The target is a DUF4279 domain-containing protein from Deinococcus.

Target sequence: MTEEAPENGTEPRLRVYLSIRGDFDPLAFSVTVGLSGDWTMRRGEHNPARGVPRCDAWAIEVAERHSYDVEAMVEELLMRLTGHEDRIAATVRAWDLDASLIIVAYWNIEESSSPALGLSTEQMACLARLGAVLDVDLYARCSDCK

Starting antibody Fv, with heavy (H:) and light (L:) chains each numbered sequentially: VH: EVQLQESGPSLVKPSQTLSLTCSVTGDSVTNQMWSWIRKFPGNKLEYMGYIKSDGSTKYHPSLKSRISITRDTSKNQYYLQLNSVTTEDTATYYCASSNNFVWGAGTTVTVSS VL: DIVLTQSPATLSVTPGDSVSLSCRASQSVYKNLHWYQQKSHESPRLLIKYSDERASGIPSRFSGSGSGTDFTLSINSVETEDFGMYFCQQGFLRLSTFGGGTKLEIK

Predicted complex (target, then binder):
Amino acid sequence: MTEEAPENGTEPRLRVYLSIRGDFDPLAFSVTVGLSGDWTMRRGEHNPARGVPRCDAWAIEVAERHSYDVEAMVEELLMRLTGHEDRIAATVRAWDLDASLIIVAYWNIEESSSPALGLSTEQMACLARLGAVLDVDLYARCSDCK
Amino acid sequence: EVQLQESGPSLVKPSQTLSLTCSVTGDSVTNQMWSWIRKFPGNKLEYMGYIKSDGSTKYHPSLKSRISITRDTSKNQYYLQLNSVTTEDTATYYCASSNNFVWGAGTTVTVSS
Amino acid sequence: DIVLTQSPATLSVTPGDSVSLSCRASQSVYKNLHWYQQKSHESPRLLIKYSDERASGIPSRFSGSGSGTDFTLSINSVETEDFGMYFCQQGFLRLSTFGGGTKLEIK
Repeated sequence: MTEEAPENGTEPRLRVYLSIRGDFDPLAFSVTVGLSGDWTMRRGEHNPARGVPRCDAWAIEVAERHSYDVEAMVEELLMRLTGHEDRIAATVRAWDLDASLIIVAYWNIEESSSPALGLSTEQMACLARLGAVLDVDLYARCSDCK
Repeated sequence: EVQLQESGPSLVKPSQTLSLTCSVTGDSVTNQMWSWIRKFPGNKLEYMGYIKSDGSTKYHPSLKSRISITRDTSKNQYYLQLNSVTTEDTATYYCASSNNFVWGAGTTVTVSS
Repeated sequence: DIVLTQSPATLSVTPGDSVSLSCRASQSVYKNLHWYQQKSHESPRLLIKYSDERASGIPSRFSGSGSGTDFTLSINSVETEDFGMYFCQQGFLRLSTFGGGTKLEIK
């Protein structure tokens, strides 16, 4: 559970995940789609570090790494979904859930530009098939900023 | 552990409204999807509808014009109202938690004049 | 609306026999299919959830299989306490539906 120190010239950092959110049992989602989430959340369950979640969630994640290559990390995520896409899409619709592909990027504004964001047409088609929106969280970091 | 108990009248006259209460213990009525299910004479089960954690509801199409499911978070209860009942609504009524596969003991309601 | 068709309607067996009960769905419910037992004057008792996961406290003589549209509940060596009604339920669509039931009775 050790947090890495990102200030040692290790920017940029990228993390990519598919998030399914709503009012549902995430374990039932795993069984229905045939793929276990990397993490889940239950509405109303207290987390001492994060409080009480306002919705349920199921997620598949490509862990944070030092990279500018968003397309490659998205490809790695989507390859994990191979064979499950239609079941995910059908379940998201049947249960009225929200699906998002989320890209989280950190970079040091004193050292570099933001990572370039680009997806292939094949990746965009896969997101559309899943019914997933794209959401990008950009965090510009500065050594003098707290 | 989640427990559910139904309460309400055992006899209702035709054309009246059937009103039942489900008392929930072991979890908050706002934390799950809660449902009403009935069993007719002859052992046929019908899923009547549900109320979700956010308070939204969905009902079996055949009941849609006469059913209402509501809740009271302060009492940790949820309710069934079925309007304009007929003898065909005679059944054992169950409240149930879909997330935990838990059913109440059931209450038998007879609709007759 | 997902229709579940259970067959046979009635099974007459001798204790010690092994039996299979069928549930077919009008469209795929994936593995979101559950089996219940109901004896006279009791609430339904969950036997199998998600097609093949035995519920807590259910004897190993009960097992389930299937995915998509065809599902089976199997009982190896029926015991006298097993007689009663058996229902399947789909949980894929939130307006759930039940099968018509199979009555397991002593012959």

All structures and outcomes described here are computed predictions, unverified by measurement.

L:Y50 rests against A28 and V31 on a target helix. What is your best estimate of whether Y to D at position L:50 strengthens, weakens or preserves binding?

Prediction: Weakens it greatly, by this estimate. No reliable pose emerges, but a short, charged side chain probably suits this nonpolar patch poorly. The starting design remains the reference, the best so far.

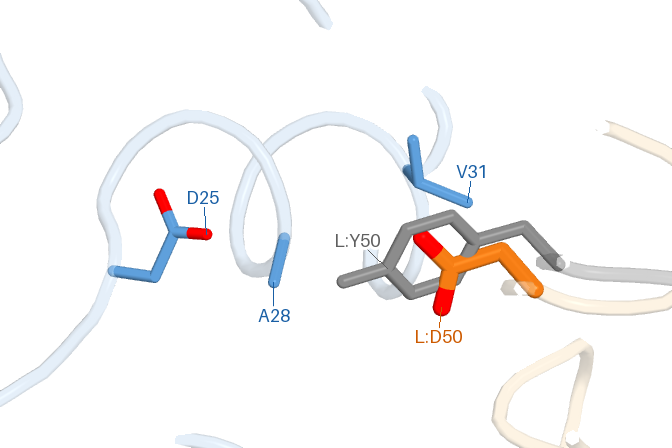
Y to D at position L:50, with the old side chain gray, the new one orange, and target D25, A28 and V31 blue. Throughout, dashed lines are the polar contacts of just the one model drawn; the text follows the consensus of the predictions, so the two can differ.

L:F92 lies against target T32, T91 and A94 and has a backbone hydrogen bond with W95. Might the design with F to L at position L:92 bind more poorly?

Prediction: Yes, far poorer binding is expected. The binder's placement becomes uncertain. Leucine is hydrophobic too, but may not cover this helical surface as the flat ring does.

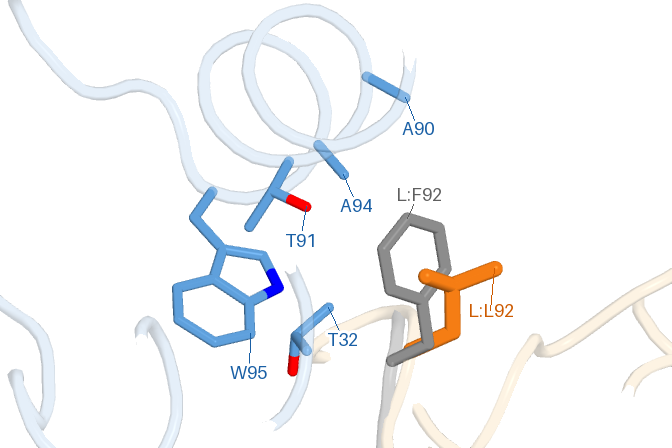
F to L at position L:92, overlaid on the earlier design's pose, with target T32, A90, T91, A94 and W95.

Can you tell me whether F to M at position L:92, replacing the same ring against target T32, T91 and A94, leaves binding better or worse than the reference?

Prediction: Much worse. Again no dependable pose results. Methionine's flexible chain seems a poor substitute for a broad, rigid ring.

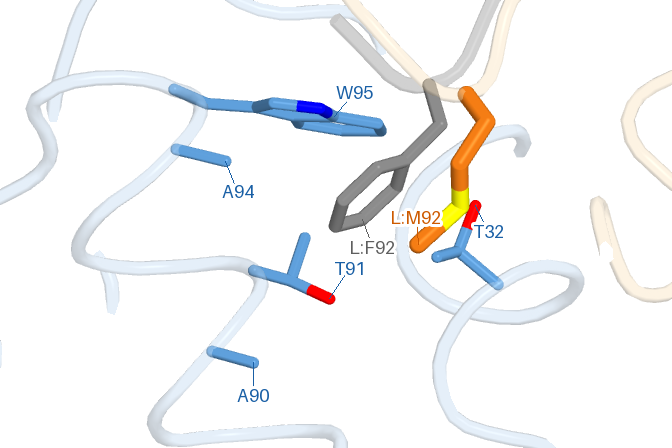
F to M at position L:92, with target T32, A90, T91, A94 and W95.

H:D54 only grazes target D23 and R43. Does D to Y at position H:54 confer improved recognition?

Prediction: No, modelled recognition worsens sharply. Without a trustworthy pose, the cause is unclear. The negative charge may be useful near target R43, or tyrosine may be too bulky.

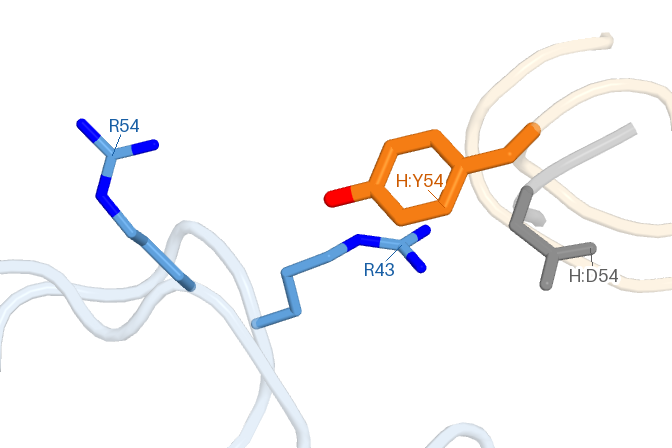
D to Y at position H:54, with target R43 and R54.

H:N99, in CDR-H3, just brushes target D25. Were the binder to carry N to F at position H:99, how would it fare?

Prediction: Likely better than the reference. The new ring settles against target F24, probably burying nonpolar loop surface that asparagine leaves unused. This design becomes the reference.

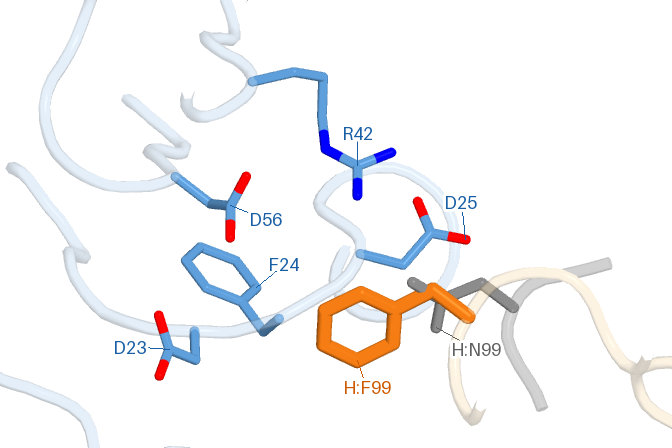
N to F at position H:99, with target D23, F24, D25, R42 and D56.

L:R94 hydrogen-bonds to the backbone of target D23 and W95 and leans on W95. Would you estimate that R to Y at position L:94 strengthens, weakens or preserves binding?

Prediction: Weakens it severely, by this estimate. The complex cannot be modelled with confidence. Arginine's long reach and multiple hydrogen-bond donors suit backbone carbonyls, and tyrosine probably cannot bridge them in the same way.

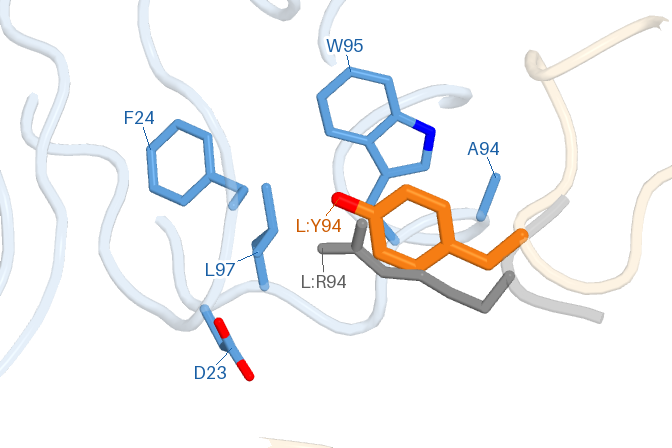
R to Y at position L:94, with target D23, F24, A94, W95 and L97.

L:G91 makes only marginal contact with target W95. Might G to S at position L:91 be expected to give poorer binding?

Prediction: No; it should bind better. Serine also scarcely reaches target W95. Elsewhere, H:F99 gains contact with target R42, while H:K52 loses a salt bridge to target D96. These shifts do not clearly explain the gain, though serine might steady CDR-L3. The mutation is carried forward.

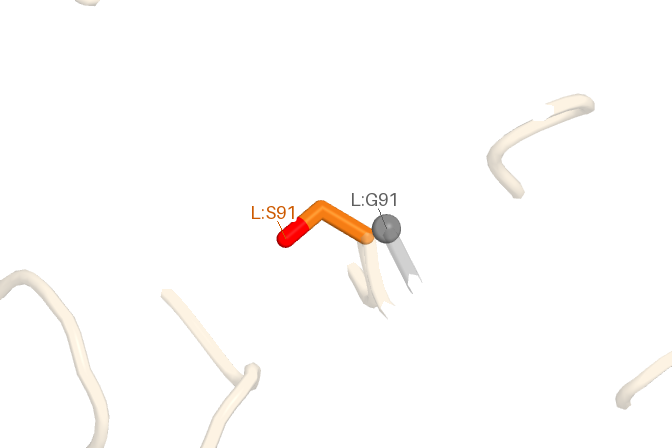
G to S at position L:91, with no target residue close enough to draw.

H:K52 sits against target D23. Does K to R at position H:52 leave binding better or worse than the reference?

Prediction: Worse. Arginine keeps that contact and adds a salt bridge to target D23, so the contacts do not account for the loss. Lysine stays.

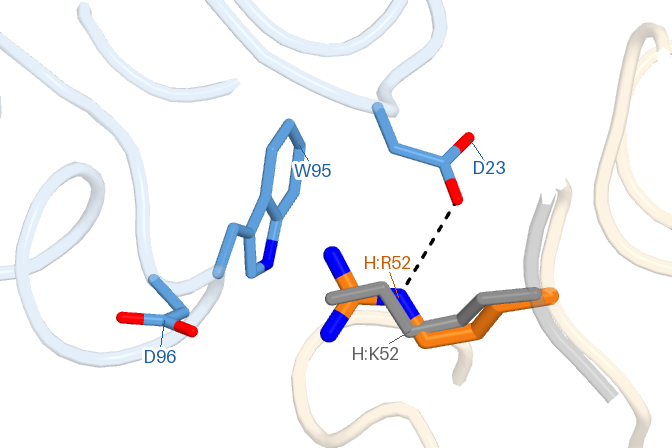
K to R at position H:52, with target D23, W95 and D96.

The L:F92 ring still covers target T32, T91 and A94. Does F to E at position L:92 improve recognition?

Prediction: No, computed recognition is far worse. Glutamate keeps the backbone hydrogen bond with target W95 and forms a salt bridge with target R87, but the ring's packing is gone. The ion pair apparently cannot make up for it.

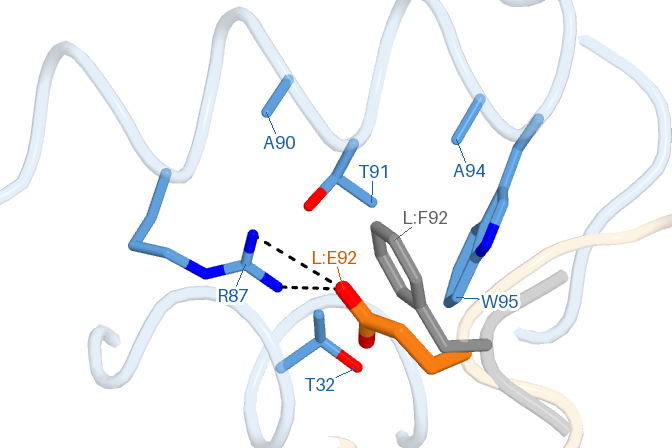
F to E at position L:92, with target T32, R87, A90, T91, A94 and W95.

H:N31 skims the target loop at R42, R43 and G44. Were the binder to carry N to F at position H:31, how would it compare?

Prediction: Likely worse than the reference. The ring meets target R43 and G44, H:K52 regains its salt bridge to target D96, and L:F92 adds packing against target W95. H:F99 trades target R42 for D23. The contacts give no clear cause, though this polar loop may be a poor setting for a hydrophobic ring. Asparagine stays.

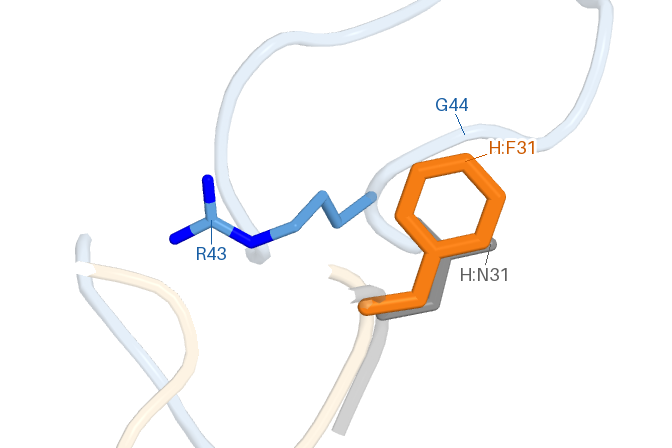
N to F at position H:31, with target R43 and G44.

What is your estimate for F to N at position L:92, where the ring contacts target T32, T91 and A94: does it strengthen, weaken or preserve binding?

Prediction: Weakens it greatly, by this estimate. No convincing pose is found. A small polar amide presumably supplies too little nonpolar surface.

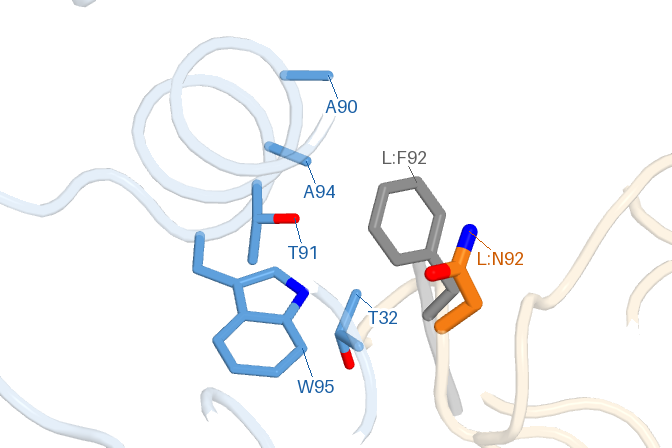
F to N at position L:92, with target T32, A90, T91, A94 and W95.

With H:F99 and L:S91 now present, L:F92 keeps its contacts with target T32, T91, A94 and W95. Might F to M at position L:92 give poorer binding in this background?

Prediction: Yes, much poorer binding is expected. Methionine retains target T32, T91 and the backbone hydrogen bond with W95, but loses A94. This again suggests that shape matters as well as hydrophobicity. The reference is unchanged.

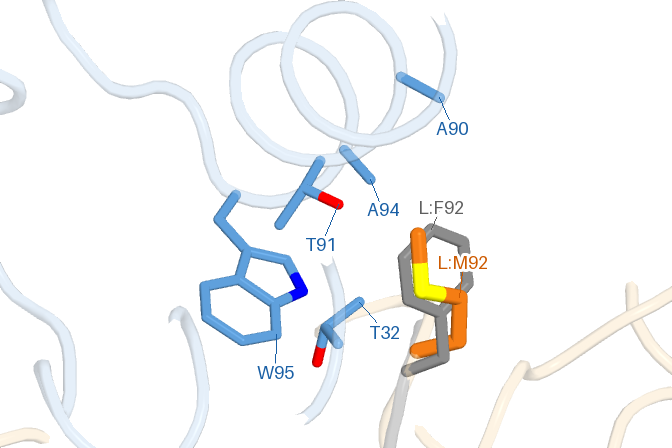
F to M at position L:92, with target T32, A90, T91, A94 and W95.

L:Y50 still rests on target A28 and V31. Can you tell me whether Y to L at position L:50 leaves binding better or worse?

Prediction: Better. Leucine keeps both contacts, H:K52 recovers its salt bridge to target D96, and L:F92 reaches target A90. Together with the aspartate result, this suggests that the patch favors nonpolar contact and needs no ring. This design becomes the reference.

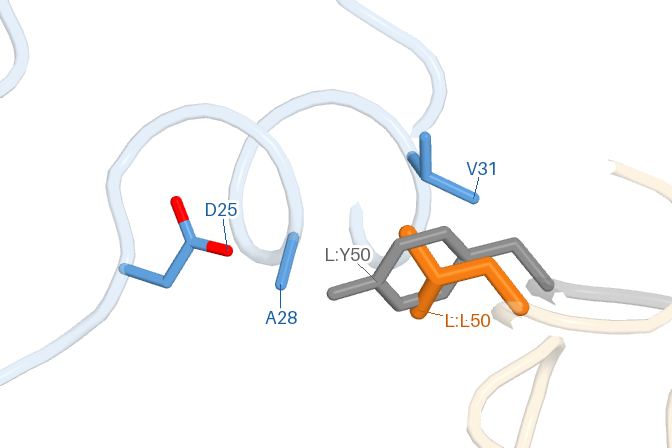
Y to L at position L:50, with target D25, A28 and V31.

L:Y30 spans the target's helical residues T32 and R87. Does Y to Q at position L:30 confer improved recognition?

Prediction: No, modelled recognition worsens. Glutamine touches target T32 but loses R87, perhaps because it lacks a broad face to lay against arginine. Tyrosine stays.

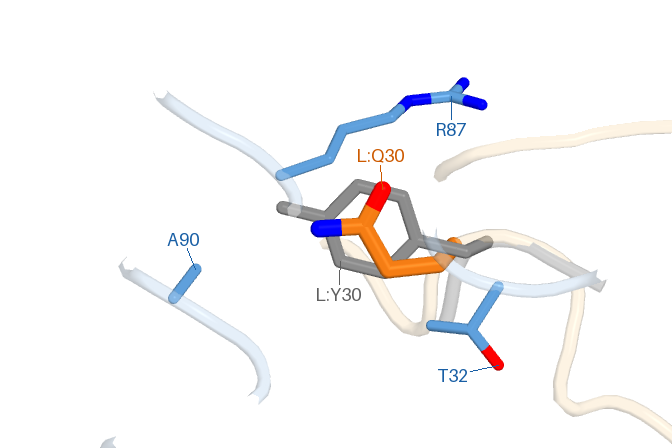
Y to Q at position L:30, with target T32, R87 and A90.

Were the binder to carry Y to H at position L:30, replacing the tyrosine against target T32 and R87, how would it fare?

Prediction: Likely worse than the reference. Histidine keeps both contacts, but L:F92 loses target A90. The smaller ring may support the surrounding packing less well.

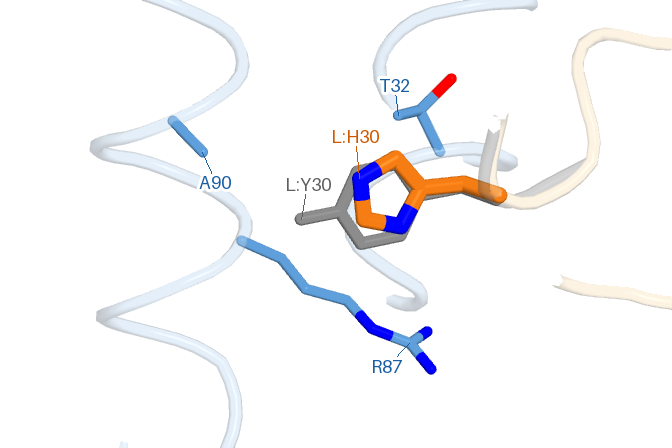
Y to H at position L:30, with target T32, R87 and A90.

Which design is best overall?

It combines N to F at position H:99, G to S at position L:91 and Y to L at position L:50. Its interface is confidently modelled, and it is predicted to bind far better than the start.

Final sequence: VH: EVQLQESGPSLVKPSQTLSLTCSVTGDSVTNQMWSWIRKFPGNKLEYMGYIKSDGSTKYHPSLKSRISITRDTSKNQYYLQLNSVTTEDTATYYCASSFNFVWGAGTTVTVSS VL: DIVLTQSPATLSVTPGDSVSLSCRASQSVYKNLHWYQQKSHESPRLLIKLSDERASGIPSRFSGSGSGTDFTLSINSVETEDFGMYFCQQSFLRLSTFGGGTKLEIK

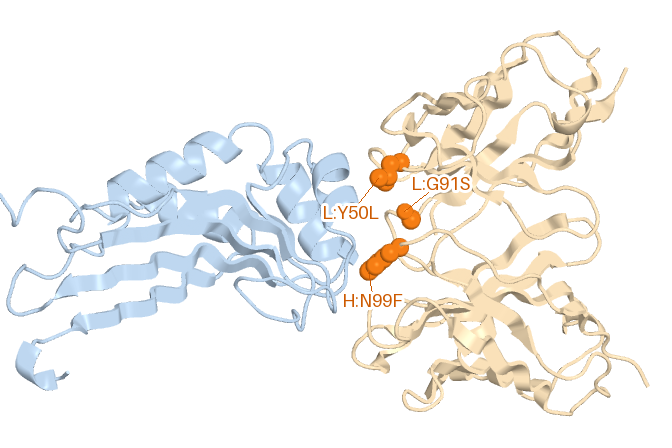
The whole final complex, with the target pale blue, the binder pale orange and the side chains that differ from the start as orange spheres.

What does this target want from a binder?

On the target's helices, the predictions favor well-fitted packing: phenylalanine at L:92 against T32, A90, T91, A94 and W95, tyrosine at L:30 against T32 and R87, and leucine at L:50 against A28 and V31. Alongside these, L:K31 touches target V31 and L:N32 hydrogen-bonds to target T32.

Around the target's loops, they favor phenylalanine at H:99 against F24, D25 and R42, arginine at L:94 to bridge the backbone of D23 and W95, and lysine at H:52 paired with D96. H:S53 adds hydrogen bonds to target D23 and R43. Serine is preferred to glycine at L:91, and aspartate to tyrosine at H:54, despite little direct contact.

The predictions argue against replacing L:F92 or L:R94, shrinking L:Y30, or placing an acid at L:50 or phenylalanine at H:31. They also caution against choosing a mutation for a new salt bridge alone, especially at the cost of aromatic packing.